# Side-chain preferences of a nanobody against a bacterial CMP/dCMP deaminase

The starting design is a 126-residue nanobody (VHH) modelled against a bacterial zinc-binding CMP/dCMP deaminase, where it spans an N-terminal helix and the neighbouring loops and strands. The structures are predictions, and every binding outcome is computed from them rather than measured.

Target sequence: MEPTMTNEDLELIETARSLIKKRFVEGRHHIAAALRTKSGKVFSGVHVEVYVGRITICGEAVAIGAAATAGDTDIETIVTVDETGRIVSPCGMCREMIADYSPDAQVIILKDKQPHTIKIAELLPFQYEQ

Starting nanobody: EVQLLESGGGEVQPGGSLRLSCAASGFEVRAFIMSWYRQAPGKQREWVSTIRLVGKTEYAESVKGRFTISRDNAKNTLYLQMSSLRAEDTAVYYCAATAADVDYSSDDAIKYVDYWGQGTLVTVKP

Here is the predicted structure of the unmutated complex.
């Protein structure tokens, strides 16, 4: 049985959408992420695009960084949206980062144009083991 | 399969009221931004009203104060209550769903609609 989205999940989507509407800058901030920790706190961040592209920071990484700064990194649910407010899947780097901090985290993705909650482990089949 | 099925259209006298319904299947209306559009004969389809995920509503200036958008998440149904109807409200009314969040009063918003209903005709007699 796949996880059912909660009212808190819908609010999290709206948080990410509000953030990118407020902070969108062409060429700098195109992506926003929001996460809710198991304690109920919400952290968010915009992606940080830089000229040296290899050091561009994903919105998920910024949100996790904010959570880490607050000392609260046990992620319950995370969502990422683009500048049109559409939910996008995390990139492979961010999938690894989410899974490392919170192996049981839920990620809100679009599947067939529909919002859908999935466990992070399902986004990393046959994940590299260290 | 996604479907949006509008109903409730018909003929009405000026000043009258109608309630349009849009029954959704294949997705949950609470997880989408839901809108009504309308298209009068010979005109472009225009935005009427939107309800967002947490229930915030928006209206085109031409219908503000006369139309009310609402939804029933348990019945998976979107509504448009129309009152004080005028001849210029005559149009085919369309239910629309999107996973995008754009300025719905913009001419470009229609490009982001993911699902359309078949439409229901509202005729306000002259």
């Amino acid at each position: 049985m796949e996880p059912t989205m909660t009212n808190e999940d819908l609010e999290l989507i709206e948080t990410a959408r509000s953030l990118i509407k407020k902070r969108f800058v062409e060429g700098r901030h195109h992506i926003a992420a929001a996460l809710r920790t198991k304690s109920g706190k919400v952290f968010s961040g915009v992606h940080v695009e830089v000229y040296v592209g290899r050091i561009t920071i994903c919105g998920e990484a910024v949100a996790i960084g904010a959570a880490a700064t607050a000392g609260d990194t046990d992620i319950e649910t995370i969502v990422t949206v683009d500048e049109t407010g559409r939910i996008v899947s995390p990139c492979g780097m961010c999938r690894e980062m989410i899974a490392d901090y919170s192996p049981d985290a839920q990620v809100i993705i679009l599947k067939d144009k529909q919002p859908h909650t999935i466990k992070i482990a399902e986004l990393l089949p046959f994940q590299y083991e260290q | 399969e996604v479907q949006l099925l509008e109903s409730g259209g018909g003929e009405v006298q000026p000043g009258g009221s109608l309630r349009l319904s849009c029954a959704a299947s294949g997705f949950e209306v609470r997880a989408f931004i839901m809108s009504w559009y309308r298209q009068a004969p010979g005109k472009q389809r225009e935005w009427v009203s939107t309800i967002r995920l947490v229930g915030k509503t928006e209206y085109a200036e031409s219908v503000k104060g006369r139309f009310t958008i609402s939804r029933d998440n348990a019945k998976n149904t979107l509504y448009l209550q129309m009152s004080s109807l005028r001849a210029e409200d005559t149009a085919v009314y369309y239910c629309a769903a999107t996973a995008a969040d754009v300025d719905y009063s913009s001419d470009d918003a229609i490009k982001y609609v993911d699902y359309w209903g078949q439409g229901t005709l509202v005729t306000v007699k002259p």

Numbering is sequential along each chain and follows no antibody scheme. In CDR1, G26, A31 and F32 meet target Q114 and P115, while R30 reaches target M5, N7 and L10. CDR2 lays L53 and V54 on the target helix between L10 and E14. In CDR3, D101 forms a salt bridge with target K21, and D114 forms another with target R86. Each candidate is compared with its parent, the best design at that point.

## 1. L53->D

The CDR2 mutation L53->D is predicted to weaken binding. Leucine rests against target L10, I13 and E14, whereas aspartate gives up that packing and brings a negative charge close to E14. Binder V54 also loses contact with target E11. A salt bridge forms with target R17, but it apparently cannot offset the cost of placing a carboxylate beside a hydrophobic patch and another acid.

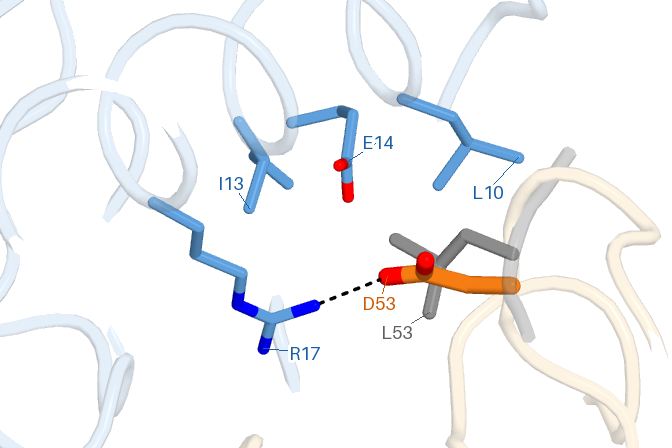
L53->D beside target L10, I13, E14 and R17, with the old side chain in gray, the new one in orange and target residues in blue. These views use one predicted model apiece and draw its polar contacts as dashes; the description keeps to bonds found in a majority of the models.

## 2. A31->L

With A31->L in CDR1, predicted affinity increases. Alanine reaches only target P115, while the longer leucine touches both P115 and M5. The added nonpolar contact probably outweighs the loss of a hydrogen bond between binder R30 and target N7. This candidate becomes the parent.

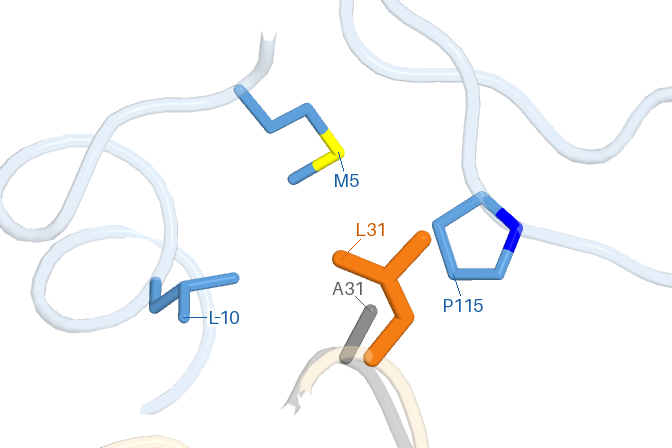
A31->L with target M5, L10 and P115.

## 3. R52->K/L53->T

The CDR2 pair R52->K/L53->T leaves predicted binding essentially unchanged. Lysine, like arginine, holds a positive charge near target K21. Threonine only grazes target L10 and R17, losing leucine's packing and its backbone hydrogen bond to target E14, while binder V102 gains contact with target T84. That gain may compensate, although the contacts do not fully explain the tolerance. Neither mutation is kept.

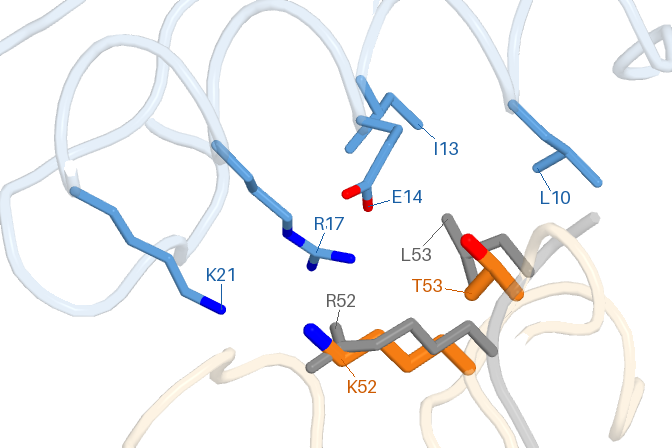
R52->K/L53->T with target L10, I13, E14, R17 and K21.

## 4. F27->N

Predicted affinity stays about the same after F27->N in CDR1. Both the aromatic ring and the small polar amide make only marginal contact with target Q114, which suggests that this side chain contributes little to the parent's interface. F27 is retained.

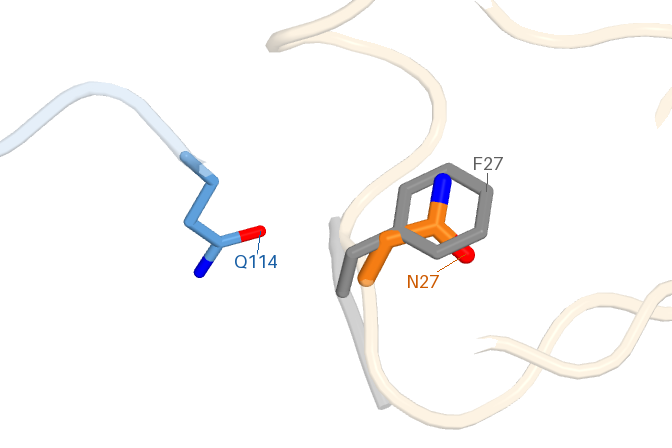
F27->N next to target Q114.

## 5. D101->L

Predicted binding is reduced by D101->L in CDR3. Leucine preserves the packing against target R17 and the main-chain hydrogen bond to target T84, but loses both the packing and the salt bridge with target K21. Since the backbone contact survives, the missing charge pair is the likely cause. The parent keeps its aspartate.

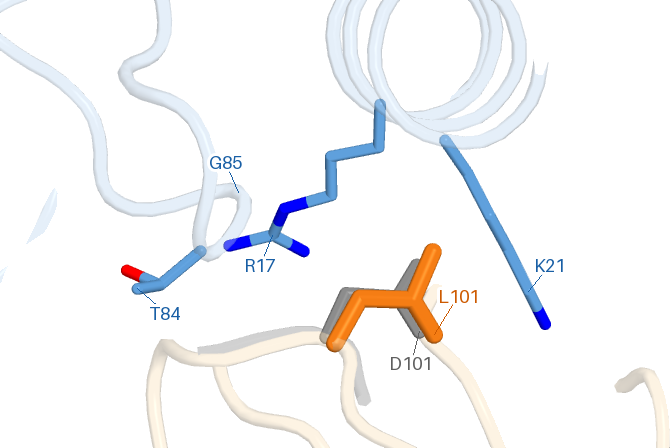
D101->L among target R17, K21, T84 and G85.

## 6. R52->L

R52->L in CDR2 has no appreciable effect on predicted binding. It removes the positive charge near target K21, but the leucine does no more than brush target E14. Repulsion between two long, flexible side chains may cost little, so relieving it need not help. The mutation is not carried forward.

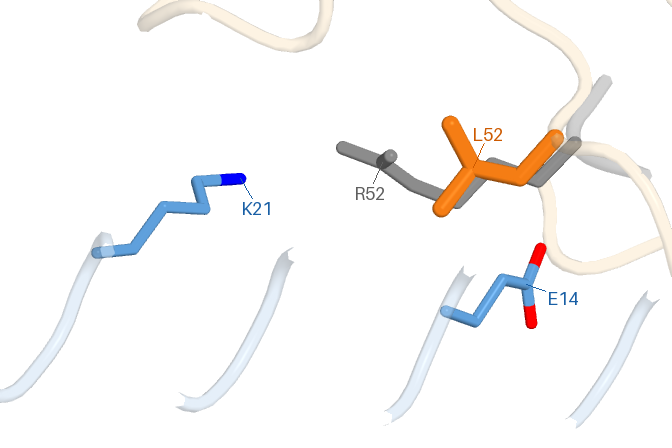
R52->L with target E14 and K21.

## 7. L53->I

The CDR2 candidate L53->I is about level with the parent in predicted affinity. Isoleucine covers the same target residues, L10, I13 and E14, although the backbone hydrogen bond to E14 is absent. This part of the helix seems to accept either branching pattern in an aliphatic side chain of this size, and leucine stays.

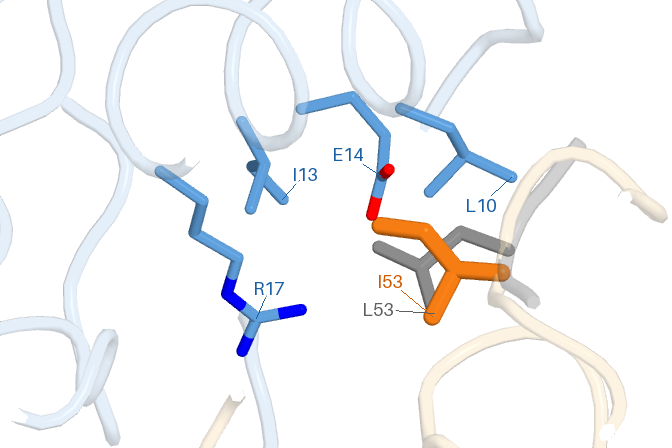
L53->I against target L10, I13, E14 and R17.

## 8. I33->Y/A99->Y

Introducing I33->Y/A99->Y, in CDR1 and CDR3 respectively, is predicted to weaken binding greatly. Where isoleucine scarcely reaches target R17, Y33 packs against and hydrogen-bonds to both E14 and R17. Y99 keeps the backbone hydrogen bond to target R17 and adds packing with target R86, I87, L110 and P115. Binder R52 also gains a salt bridge with target E14.

Against these gains, binder A100 loses target R86, and binder Y112 loses target T84 and R86. The two rings may crowd the interface and unseat part of CDR3, although neither can be blamed individually. The pair is discarded.

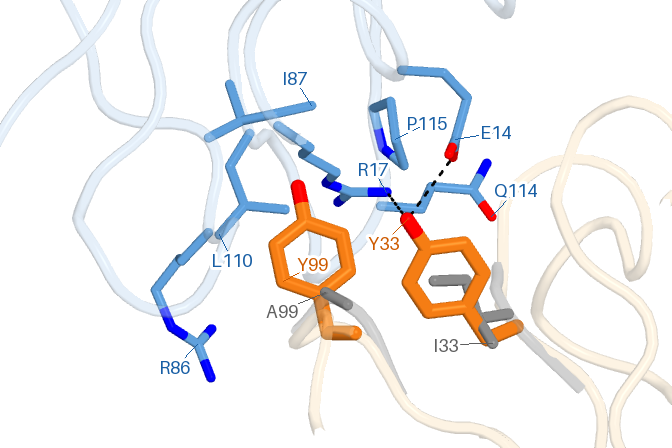
I33->Y/A99->Y with target E14, R17, R86, I87, L110 and P115.

## 9. I33->V/V54->L

Predicted binding is improved by I33->V/V54->L, which shortens a CDR1 side chain and lengthens one in CDR2. Position 33 remains in glancing contact with target R17. L54 keeps valine's contacts with target L10 and E11 and extends to N7. In CDR3, A99 now meets target L110, and V102 meets target T84. These distant gains suggest a small resettling of the binder, which cannot be assigned to either mutation alone. Both enter the parent.

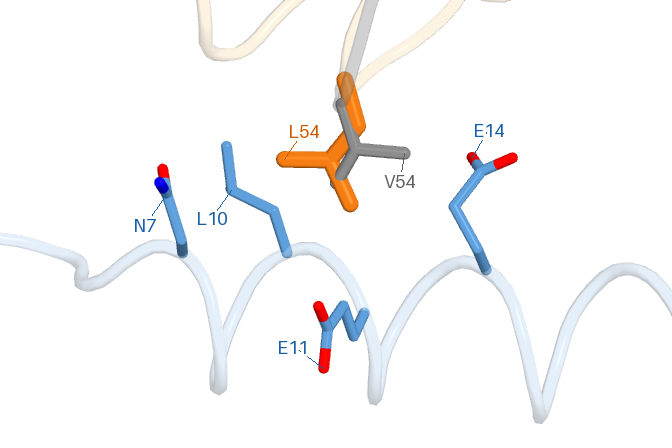
V54->L beside target N7, L10, E11 and E14.

## 10. D101->R

Predicted affinity decreases sharply with the CDR3 charge reversal D101->R. Arginine still lies against target R17 and keeps the main-chain bond to target T84, but the salt bridge with target K21 gives way to two neighbouring positive charges. Two other like-charge pairings disappear, binder D101 with target E14 and binder R52 with target K21, without rescuing the candidate. Together with the leucine result, this points to a preference for an acid opposite K21, and D101 remains.

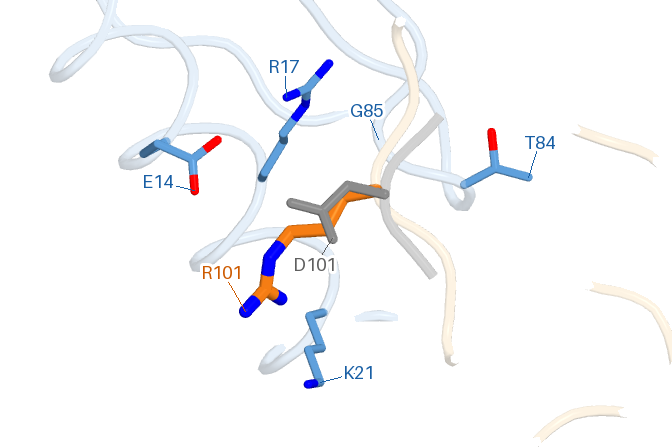
D101->R with target E14, R17, K21, T84 and G85.

## 11. F32->L/K56->S

The combination F32->L/K56->S, in CDR1 and CDR2, is predicted to strengthen binding. The mutated residues themselves offer little explanation: L32 trades phenylalanine's packing against target Q114 and P115 for faint contact with K113 and P115, and position 56 has no stable target contact before or after.

Elsewhere, binder D114 gains a salt bridge with target K113, and binder L53 regains its backbone hydrogen bond to target E14. Binder L54 exchanges target N7 for E14, and binder D101 no longer lies near that acid. The benefit may therefore come from better seating of the loops, with the share of each mutation unresolved. This candidate becomes the parent.

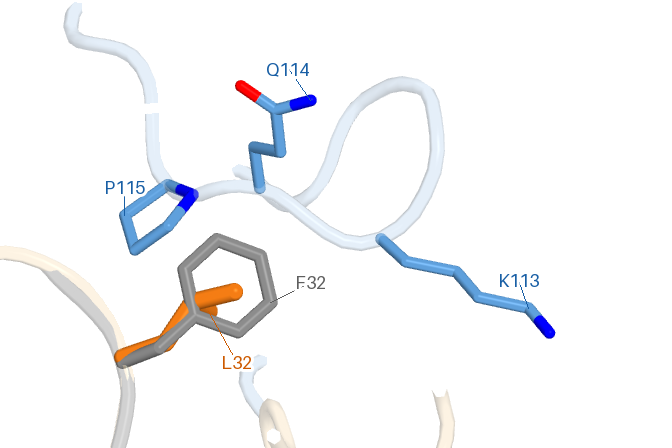
F32->L near target K113, Q114 and P115.

## 12. G26->R/L54->H

With G26->R/L54->H, in CDR1 and CDR2, predicted binding is strongly reduced. R26 simply keeps the backbone hydrogen bond that glycine makes to target Q114. H54 touches target E14 and hydrogen-bonds to it through both side chain and backbone, but abandons target L10 and E11. Lost packing along the helix is a plausible cause, though replacing a flexible glycine may carry its own cost. The parent is retained.

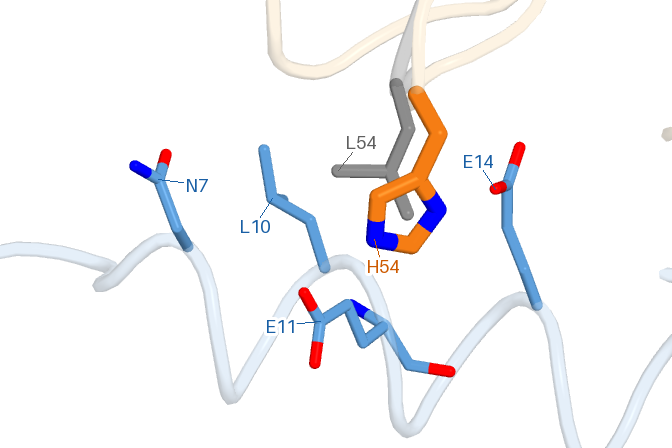
L54->H with target N7, L10, E11 and E14.

## 13. L53->F

L53->F in CDR2 lowers predicted affinity. The ring contacts target L10, I13 and E14, as leucine does, and also reaches R17, while the backbone hydrogen bond to E14 disappears. Isoleucine loses that bond without penalty in an earlier parent, so the bulk or rigid shape of the ring is the more likely problem. Leucine again stays.

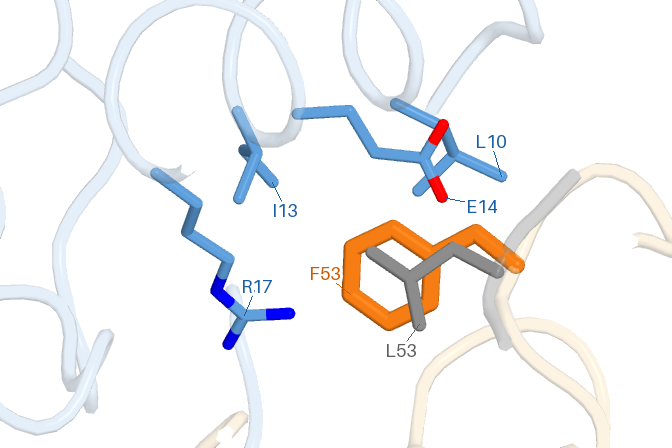
L53->F against target L10, I13, E14 and R17.

## 14. Y112->V/D114->Y

Two CDR3 mutations, Y112->V/D114->Y, together reduce predicted binding. Binder Y112 rests on target T84 and makes a backbone hydrogen bond to target R86, whereas valine has no lasting contact. At binder position 114, tyrosine hydrogen-bonds to target R86 and lies against target L110 and K113, but cannot reproduce aspartate's salt bridges with R86 and K113. Either set of losses could account for the result, and neither mutation is kept.

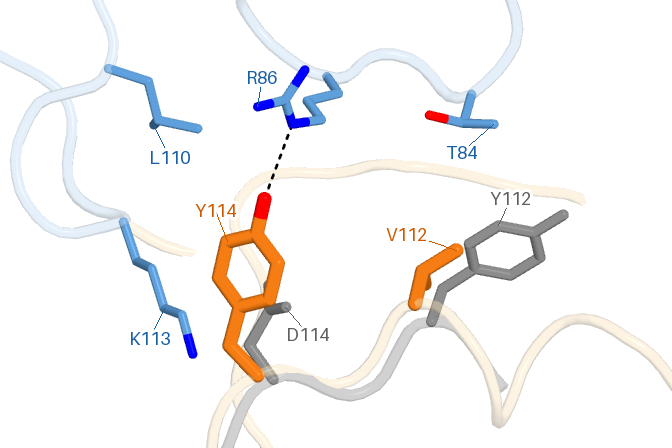
Y112->V/D114->Y with target T84, R86, L110 and K113.

## 15. L31->V/L54->V

Predicted binding is effectively unchanged by L31->V/L54->V, in CDR1 and CDR2. V31 keeps target P115 and exchanges M5 for L10, which binder R30 now also touches. V54 retains target L10, E11 and E14 and adds a backbone hydrogen bond to E14. The smaller aliphatic residues appear to supply comparable packing, which cautions against crediting leucine alone for the gain in candidate 9. The parent keeps both leucines.

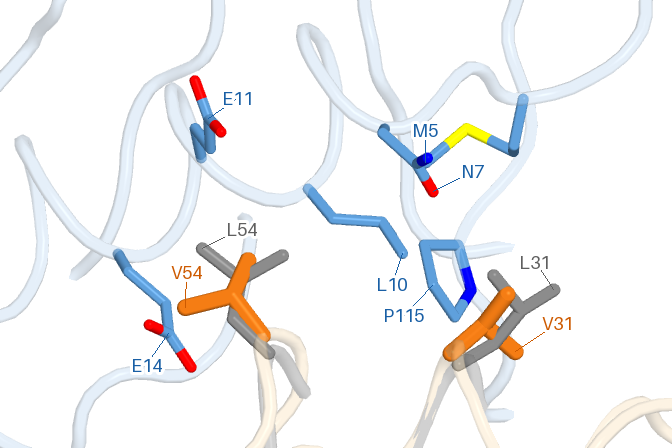
L31->V/L54->V with target M5, N7, L10, E11, E14 and P115.

## 16. L54->G/D101->N

A large decrease in predicted affinity follows L54->G/D101->N, in CDR2 and CDR3. Glycine leaves only a trace of contact with target E14, and neighbouring binder L53 loses both target L10 and its backbone hydrogen bond to E14. Asparagine resembles aspartate in shape and preserves the contacts with target R17 and T84, but is neutral and no longer engages target K21. The pair probably loosens two anchors at once, in unknown proportion, and is discarded.

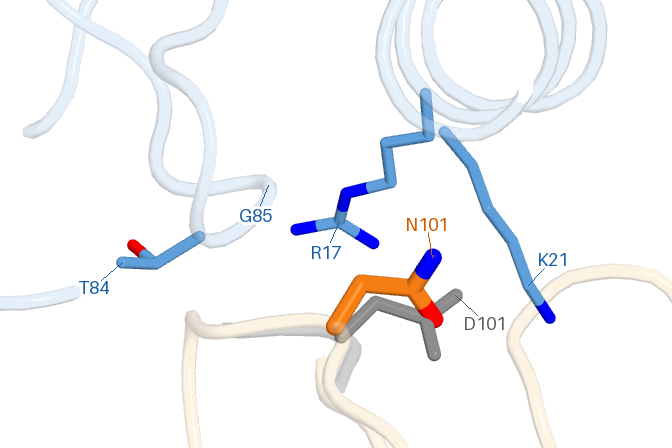
D101->N among target R17, K21, T84 and G85.

## The best design and what the target favors

Candidate 11 ranks highest in the series and carries A31->L/F32->L/I33->V/V54->L/K56->S relative to the start. Its predicted binding is greatly improved over the starting design, and its interface is modelled with confidence.

Final nanobody: EVQLLESGGGEVQPGGSLRLSCAASGFEVRLLVMSWYRQAPGKQREWVSTIRLLGSTEYAESVKGRFTISRDNAKNTLYLQMSSLRAEDTAVYYCAATAADVDYSSDDAIKYVDYWGQGTLVTVKP

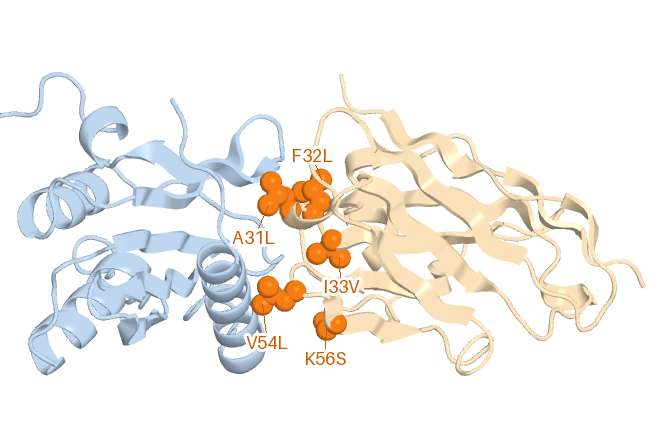
The final complex, with the target in pale blue, the binder in pale orange and side chains that differ from the start as orange spheres.

The predictions favor medium-sized aliphatic side chains at binder positions 31, 53 and 54, covering target M5, P115 and the helix face from L10 to E14. Leucine suits all three, and its advantage over alanine at 31 is the only gain isolated by a single mutation. Isoleucine at 53, or valines at 31 and 54 together, serve about as well. Aspartate and phenylalanine at 53 are disfavored, as are the combinations that put histidine or glycine at 54.

In CDR3, the predictions favor acids facing the target's basic residues: D101 opposite target K21 and, on less direct evidence, D114 between target R86 and K113, with binder Y112 supporting the contact at target T84 and R86. Binder positions 27 and 52 tolerate the substitutions tried, and the smaller residues at 32, 33 and 56 are supported only as members of pairs. For predicted affinity, the main changes to avoid are neutralizing or reversing the charge at 101, placing an acid or an aromatic ring at 53, and adding bulky rings at 33 and 99 together, even where they create new contacts.